The target is VapC, a bacterial ribonuclease. The site on it combines helical surface with neighbouring loops, and the binder is an antibody Fv. Every structure and binding outcome described here comes from computational prediction, not from measurement.

Target sequence: MIIDTSALIAVLTGEEGSEALVEAIVAERGGIPAPAMVEFVRVASNQRFGLRAEAEDMLAKFERRGCATLAFTHDHARIANEAEPLYGSGNGNGGPLNLLDLMVYAVARERGEPLLCTGKDFAVTDIALHKASRPW

Starting design: VH: EVQLVESGAEVKKPGSSVKVSCKASGGTFSGKFISWVRQAPGQGLEWMGRILPSRGKTRYAQKFQGRVTITADESTSTAYMELSSLRSEDTAVYYCARMDAGPHDDDKEYWGQGTTVTVSS VL: QSALTQPASVSGSLGQSVTISCTGTSSDVEDLGNPSWYQQHPGKAPNLMIYDNKRQSGVSNRFSGSKSGNTASLTISGLQAEDEADYYCSSYLGAGKKVFGGGTKLTVL

This is the structural model for those sequences.
């Protein structure tokens, strides 16, 4: 199971359905792509959020429970670049995936693992979503 | 559409406390920040503090630290603001506001109608 | 005193443009984070017009926000009588704490 930033934010803020996300992460131990980890802390550090300390504590707790941080590699860059014309939001393509979403997509695609996420963006792609995902 | 309904106007004596409620209808507080803002007669807006109800995390403006307590009951979608040791300068309209948070929300804000609190002897 | 400074009042004639400034006055405000603009008519709750230079749904395109470093600006073009109101800027000071400017009374002449 690959963990997207959206799932981490949903857990951080206690969104509806976040308990199921925590249960999945704890049970399966999941992998967090390095770009998603950076984005998560940056979003939590936004002055509006003011939850940086809580986000760092959450990541430390998941790491102690066996969640891994997954490297973003050259192969992932190739996959993200190939996906950009299909799903990317830039260059007039009109797709749902911003740059960081494409990076997360690539890690999930390369590993052949379902993605744990919230929101609609990944639901229109060819990757499998974890059953605890909230793709709305 | 989300609506925030605040409790009714109150008249209080100096030294007492007031507790104002803010109930959401047409939506929830799940993953949302609830803020309290006051406005004294003829004066500007003053941010008092906020809560993330799902996590119970609070932040208070320094001016109100020690006198304000913000709480929430997620099961009833109701937030509360309690201000203690009231003084005449605490006479104001007290607003609650729900501020959307997170990368998935539009930047929408919903305000209650305001609760007038009068502190007089 | 507020960490954000606004002029106490501004005025403009019908059909003209006005700009309301909002400047950080504290050493803790080196760059305005997510500057917002609120309109408030007498006896009513504030209404969010601009968040981070983005107009809210239903807000006239006569209202625009901009930011340069420590200063945010609200520009109202084609002034109309109903634009006469109090205007507040706001920003975050970090750690989820919000501050409002002192407010600006707009008079339409």

H: and L: mark the antibody's heavy and light chains, and residues without a prefix belong to the target. Numbering runs sequentially along each chain rather than following an antibody scheme. Each trial alters the current lead, initially the starting design.

H:R55 hydrogen-bonds to the backbone of V11 and L12, while H:D106 has no steady target contact. Does H:R55K + H:D106K weaken predicted binding? No, it looks unaffected, and the current lead stays. H:K55 keeps the bond to V11 and H:K106 finds no partner, so the bond to L12 seems dispensable.

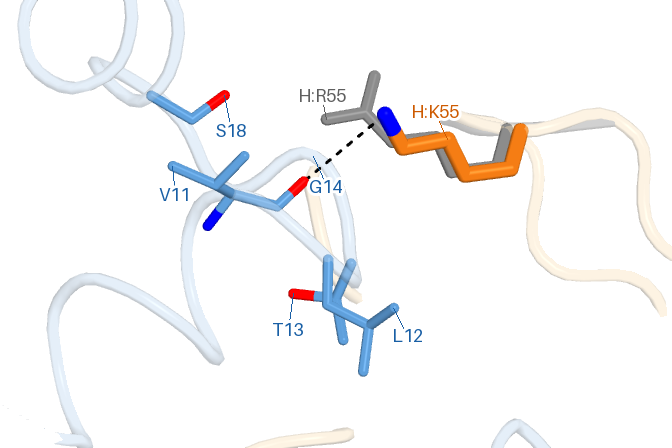
H:R55K beside V11, L12 and T13, with the old side chain gray, the new one orange and target residues blue. The close-ups each come from a single predicted structure, whose polar contacts are dashed; the discussion ignores those that don't recur across predictions.

L:Y92, in CDR-L3, rests against Q47 and R48. In the model, does L:Y92D tighten or loosen the complex? Neither, so the swap is not kept. Aspartate touches the same residues and L:N34 gains a hydrogen bond to N46, suggesting that a ring is optional here.

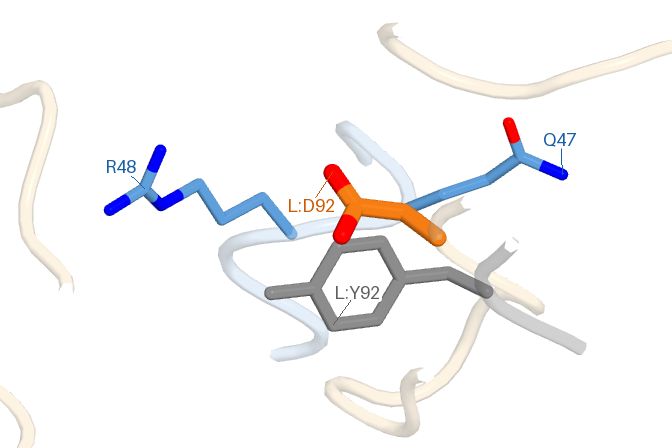
L:Y92D beside Q47 and R48.

H:P103, in CDR-H3, touches I9. What would you expect from H:P103Y? Expect stronger binding, probably; this becomes the current lead. Tyrosine spreads across T5, S6, I9 and V43, and H:H104 gains a hydrogen bond to E15. The larger ring likely covers a partly hydrophobic helical patch that proline only begins to reach.

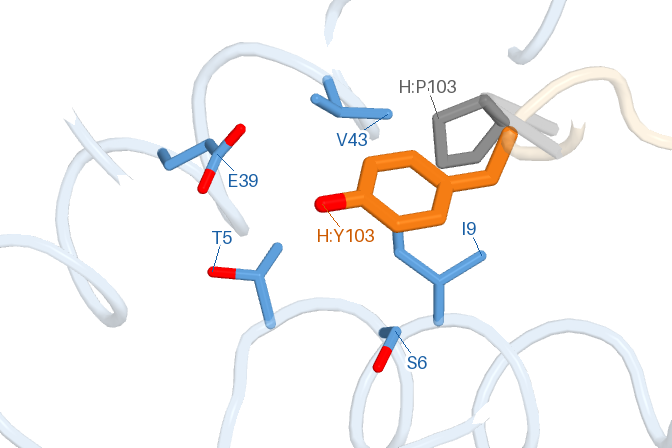
H:P103Y with T5, S6, I9, E39 and V43.

In CDR-H2, H:R50 hydrogen-bonds to the backbone of R48 and F49, and H:L52 lies against T13. True or false: H:R50Y + H:L52Y binds about as well as the current lead? False; predicted binding is far worse, and the pair is dropped. The model cannot place this variant reliably, leaving no new contacts to interpret. The rings may crowd the interface, but neither can be blamed individually.

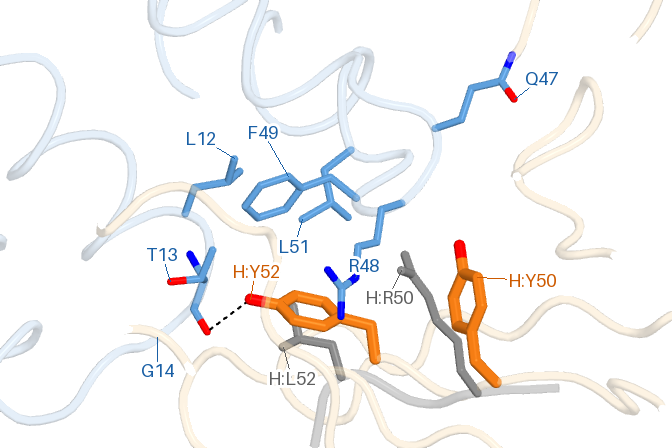
H:R50Y + H:L52Y near T13, R48, F49 and L51.

How would you characterise H:R50K, which replaces only the arginine holding the backbone of R48 and F49? Predicted binding is about unchanged, so arginine stays. Lysine retains the bond to R48. Elsewhere, some contacts disappear, including the H:R59 salt bridge to E54, while CDR-H3 gains hydrogen bonds to R48, E39 and T118. Another flexible, positively charged donor apparently serves about as well.

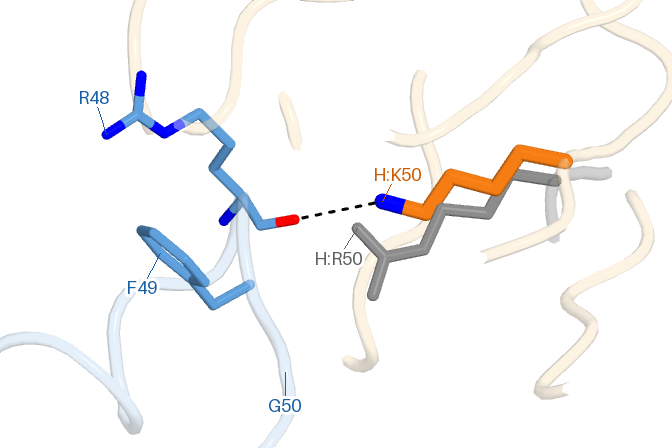
H:R50K beside R48, F49 and G50.

H:D107, in CDR-H3, makes no lasting contact with the target. What does H:D107Y do to binding? It greatly enhances predicted binding and joins the current lead. The tyrosine settles against R48, as does H:A101, while L:Y51 loses its hold there. H:F33 also meets F49, and H:G31 forms a backbone hydrogen bond with G14. An aromatic face suits arginine's flat, charged end, which may explain the gain.

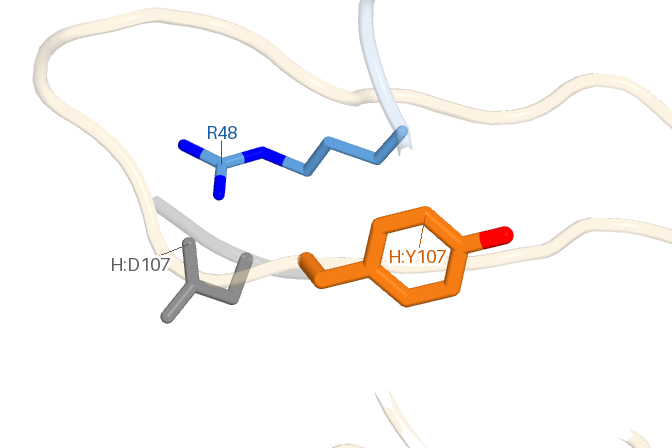
H:D107Y beside R48.

H:K57 lies against E54 and forms a salt bridge with it. Does H:K57V weaken binding? No, modelled binding is about the same, and the current lead stands. Valine still touches E54, while H:F33 and H:L52 pick up L51. Those hydrophobic contacts may offset the lost charge pair, or the bridge may simply contribute little.

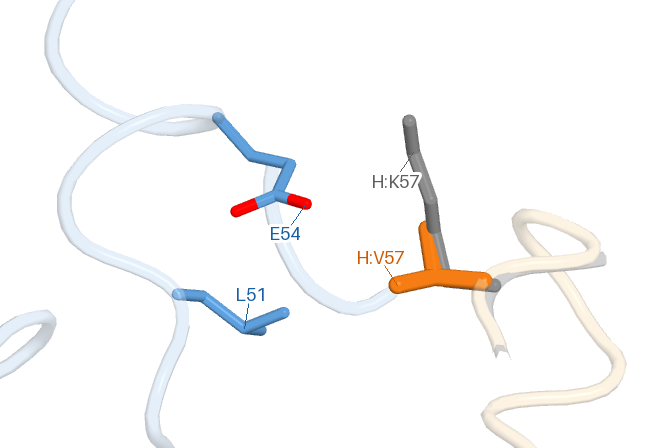
H:K57V beside L51 and E54.

H:G31 shares a backbone hydrogen bond with G14, and L:N34 only grazes N46, Q47 and R48. Does H:G31N + L:N34K tighten or loosen the modelled complex? It loosens it greatly and is set aside. H:N31 touches T13 and E15 in place of the G14 bond, and L:K34 has no stable contact. Losing glycine's flexibility or putting positive charge near R48 could each be responsible.

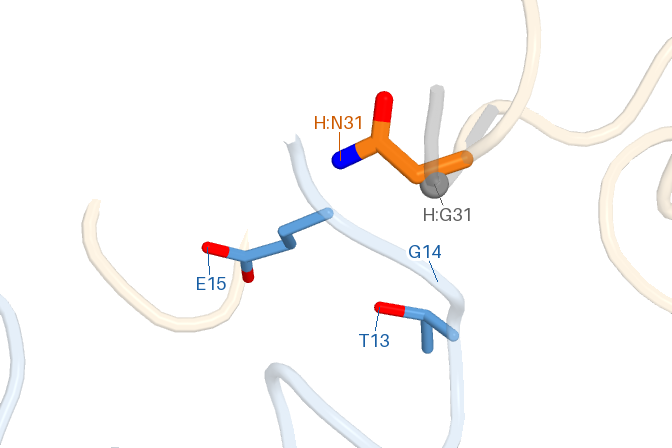
H:G31N beside T13, G14 and E15.

In the current lead, H:Y103 covers T5, S6, I9 and V43 and hydrogen-bonds to E39. What would you expect from H:Y103A? Expect much weaker binding, so tyrosine stays. Alanine merely brushes V43, and new hydrogen bonds to R48 elsewhere do not compensate. A methyl group is presumably too small to cover this patch.

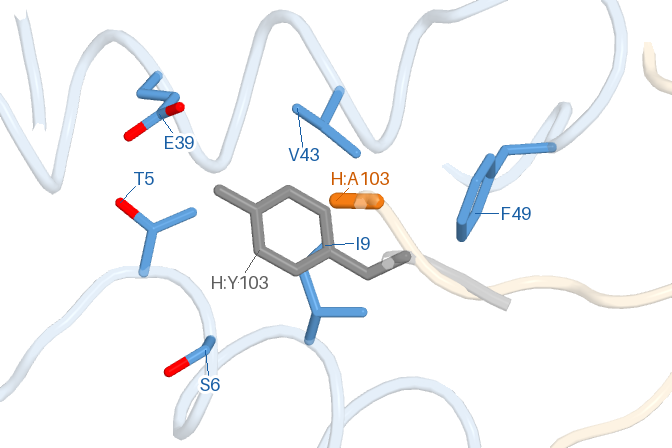
H:Y103A with T5, S6, I9, E39 and V43.

H:G102 makes only glancing contact with R48 and F49. True or false: H:G102W and the current lead bind about equally? False; the variant is predicted to bind far worse and is discarded. Tryptophan reaches I9, V43 and F49, but H:Y103 loses T5 and S6, and H:A101 leaves R48. The bulky ring probably competes with its neighbour for space and distorts the loop.

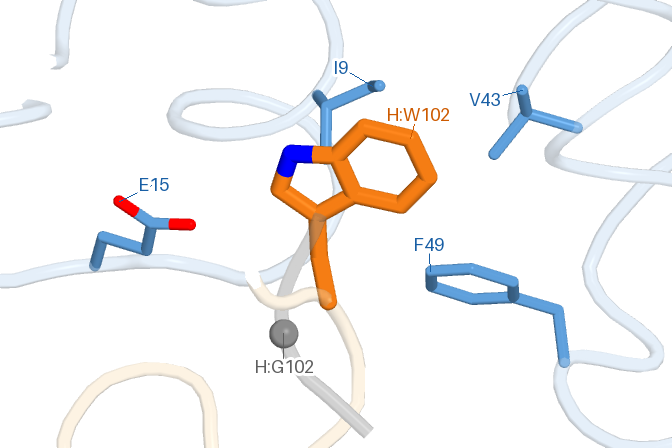
H:G102W with I9, E15, V43 and F49.

H:L52 sits against T13, while the framework residue L:Y51 now only skims R48. How would you characterise H:L52G + L:Y51H? Predicted binding is severely impaired, and neither swap is kept. Glycine loses T13, H:S54 leaves G14, and H:R55 loses its bond to V11, although H:P53 gains T13 and L51. Histidine skims R48 much as tyrosine did. That hints at a disturbed CDR-H2, without isolating either swap.

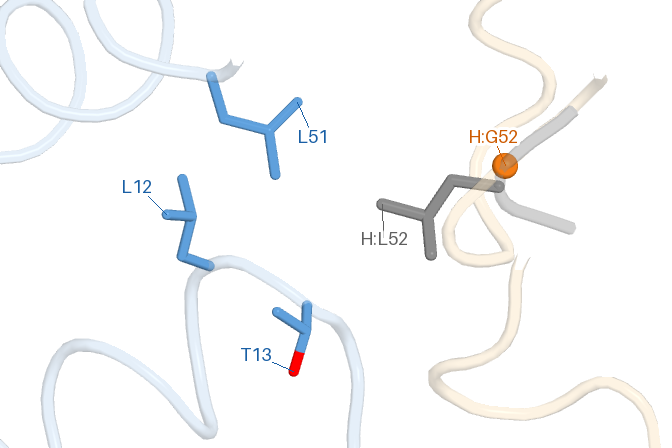
H:L52G near L12, T13 and L51.

H:M99 has no consistent target contact, and L:G33 scarcely reaches Q47. What does H:M99I + L:G33V do to binding? It enhances predicted binding, and both swaps enter the current lead. Valine nestles against Q47, which also gains hydrogen bonds from the backbones of L:A95 and L:G96. Isoleucine still has no steady target contact. Valine may help enclose Q47 and isoleucine may support CDR-H3, but the credit belongs to the pair.

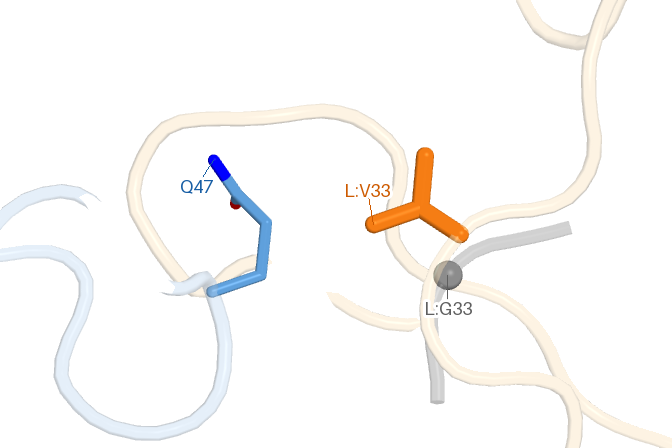
L:G33V beside Q47.

H:A101 fits against R48 and F49, with a hydrogen bond from its backbone to R48. Does H:A101I weaken binding? Yes, in the prediction it does, so alanine remains. Isoleucine touches the same residues, but the hydrogen bond disappears and H:Y107 comes away from R48. The branched side chain seems too large for this arrangement.

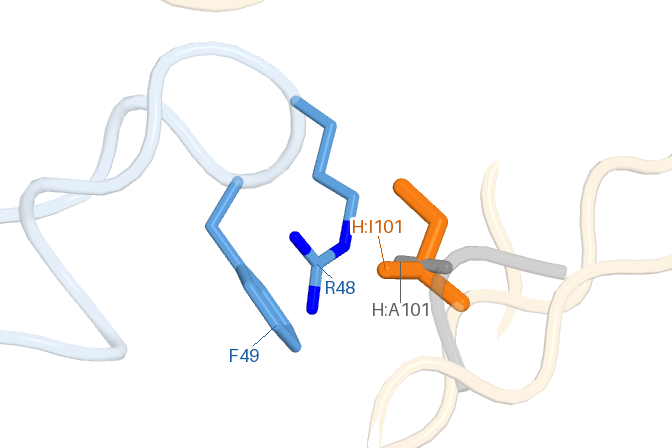
H:A101I beside R48 and F49.

The backbone of H:G102 now hydrogen-bonds to R48, and L:Y92 leans on Q47. Does H:G102Y + L:Y92S tighten or loosen the computed complex? It loosens it sharply, and the current lead holds. H:Y102 contacts E15 instead, and both it and H:A101 lose their backbone bonds to R48. Serine still touches Q47, though L:G96 loses its bond there. Bulk at H:102 is a plausible cause, given the tryptophan result, but the serine may contribute.

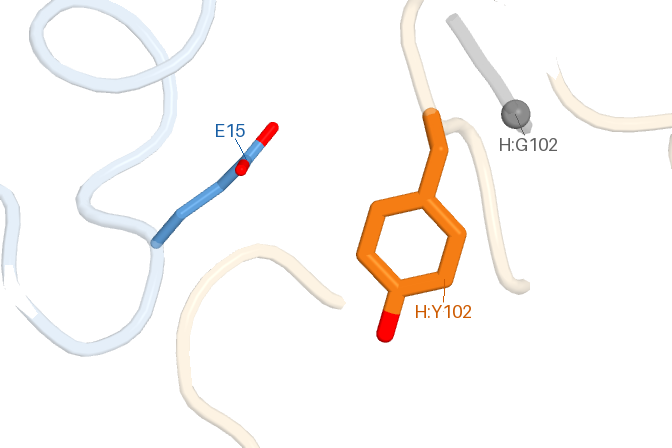
H:G102Y beside E15.

H:Y103 spans T5, S6, I9 and V43, while the backbone of L:A95 bonds to Q47. What would you expect from H:Y103A + L:A95L? Expect far weaker binding; the pair is not carried forward. H:A103 retains only I9, and leucine just grazes Q47 and G50, with the Q47 bonds from its own backbone and from L:G96 gone. Losing the ring could explain the drop, as it did alone, so leucine's share is unclear.

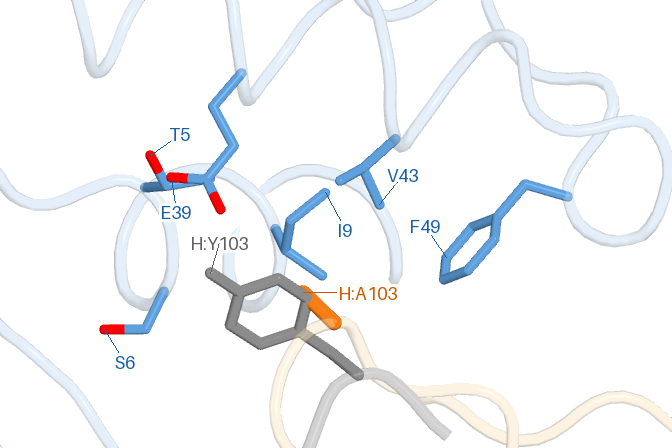
H:Y103A with T5, S6, I9 and V43.

The best design overall carries H:M99I + H:P103Y + H:D107Y + L:G33V and is predicted to bind far better than the start.

Final design: VH: EVQLVESGAEVKKPGSSVKVSCKASGGTFSGKFISWVRQAPGQGLEWMGRILPSRGKTRYAQKFQGRVTITADESTSTAYMELSSLRSEDTAVYYCARIDAGYHDDYKEYWGQGTTVTVSS VL: QSALTQPASVSGSLGQSVTISCTGTSSDVEDLVNPSWYQQHPGKAPNLMIYDNKRQSGVSNRFSGSKSGNTASLTISGLQAEDEADYYCSSYLGAGKKVFGGGTKLTVL

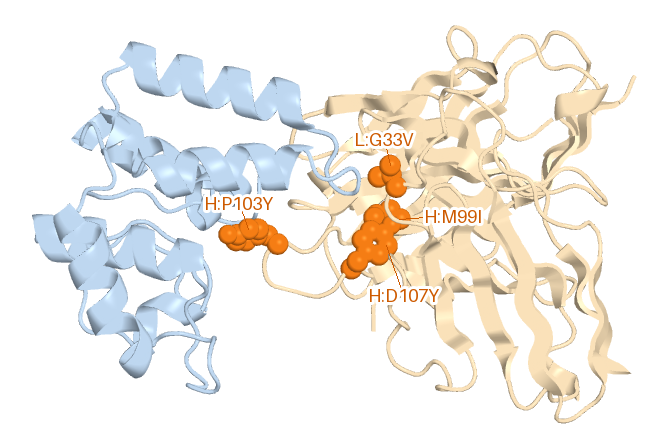
The whole final complex, with the target pale blue, the binder pale orange and side chains that differ from the start as orange spheres.

Against this target, the predictions favor tyrosine at H:103 to cover the helical patch around I9 and V43, and tyrosine at H:107 to lie against R48. They favor small residues at H:101 and H:102, where alanine and glycine offer backbone hydrogen bonds to R48. Around Q47, they favor backbone bonds from CDR-L3 and valine at L:33, tested only alongside isoleucine at H:99.

Supporting contacts come from H:F33 on F49 and L51, H:H104 on T118, H:L52 on T13, and the positive donors H:R50 and H:R55 on the target backbone. Lysine appears tolerated at either donor position, as do valine at H:57 and aspartate at L:92. The predictions argue against shrinking H:103 or adding bulk at H:101 and H:102. With less certainty about which swap is responsible, they also disfavor H:R50Y + H:L52Y, H:G31N + L:N34K and H:L52G + L:Y51H.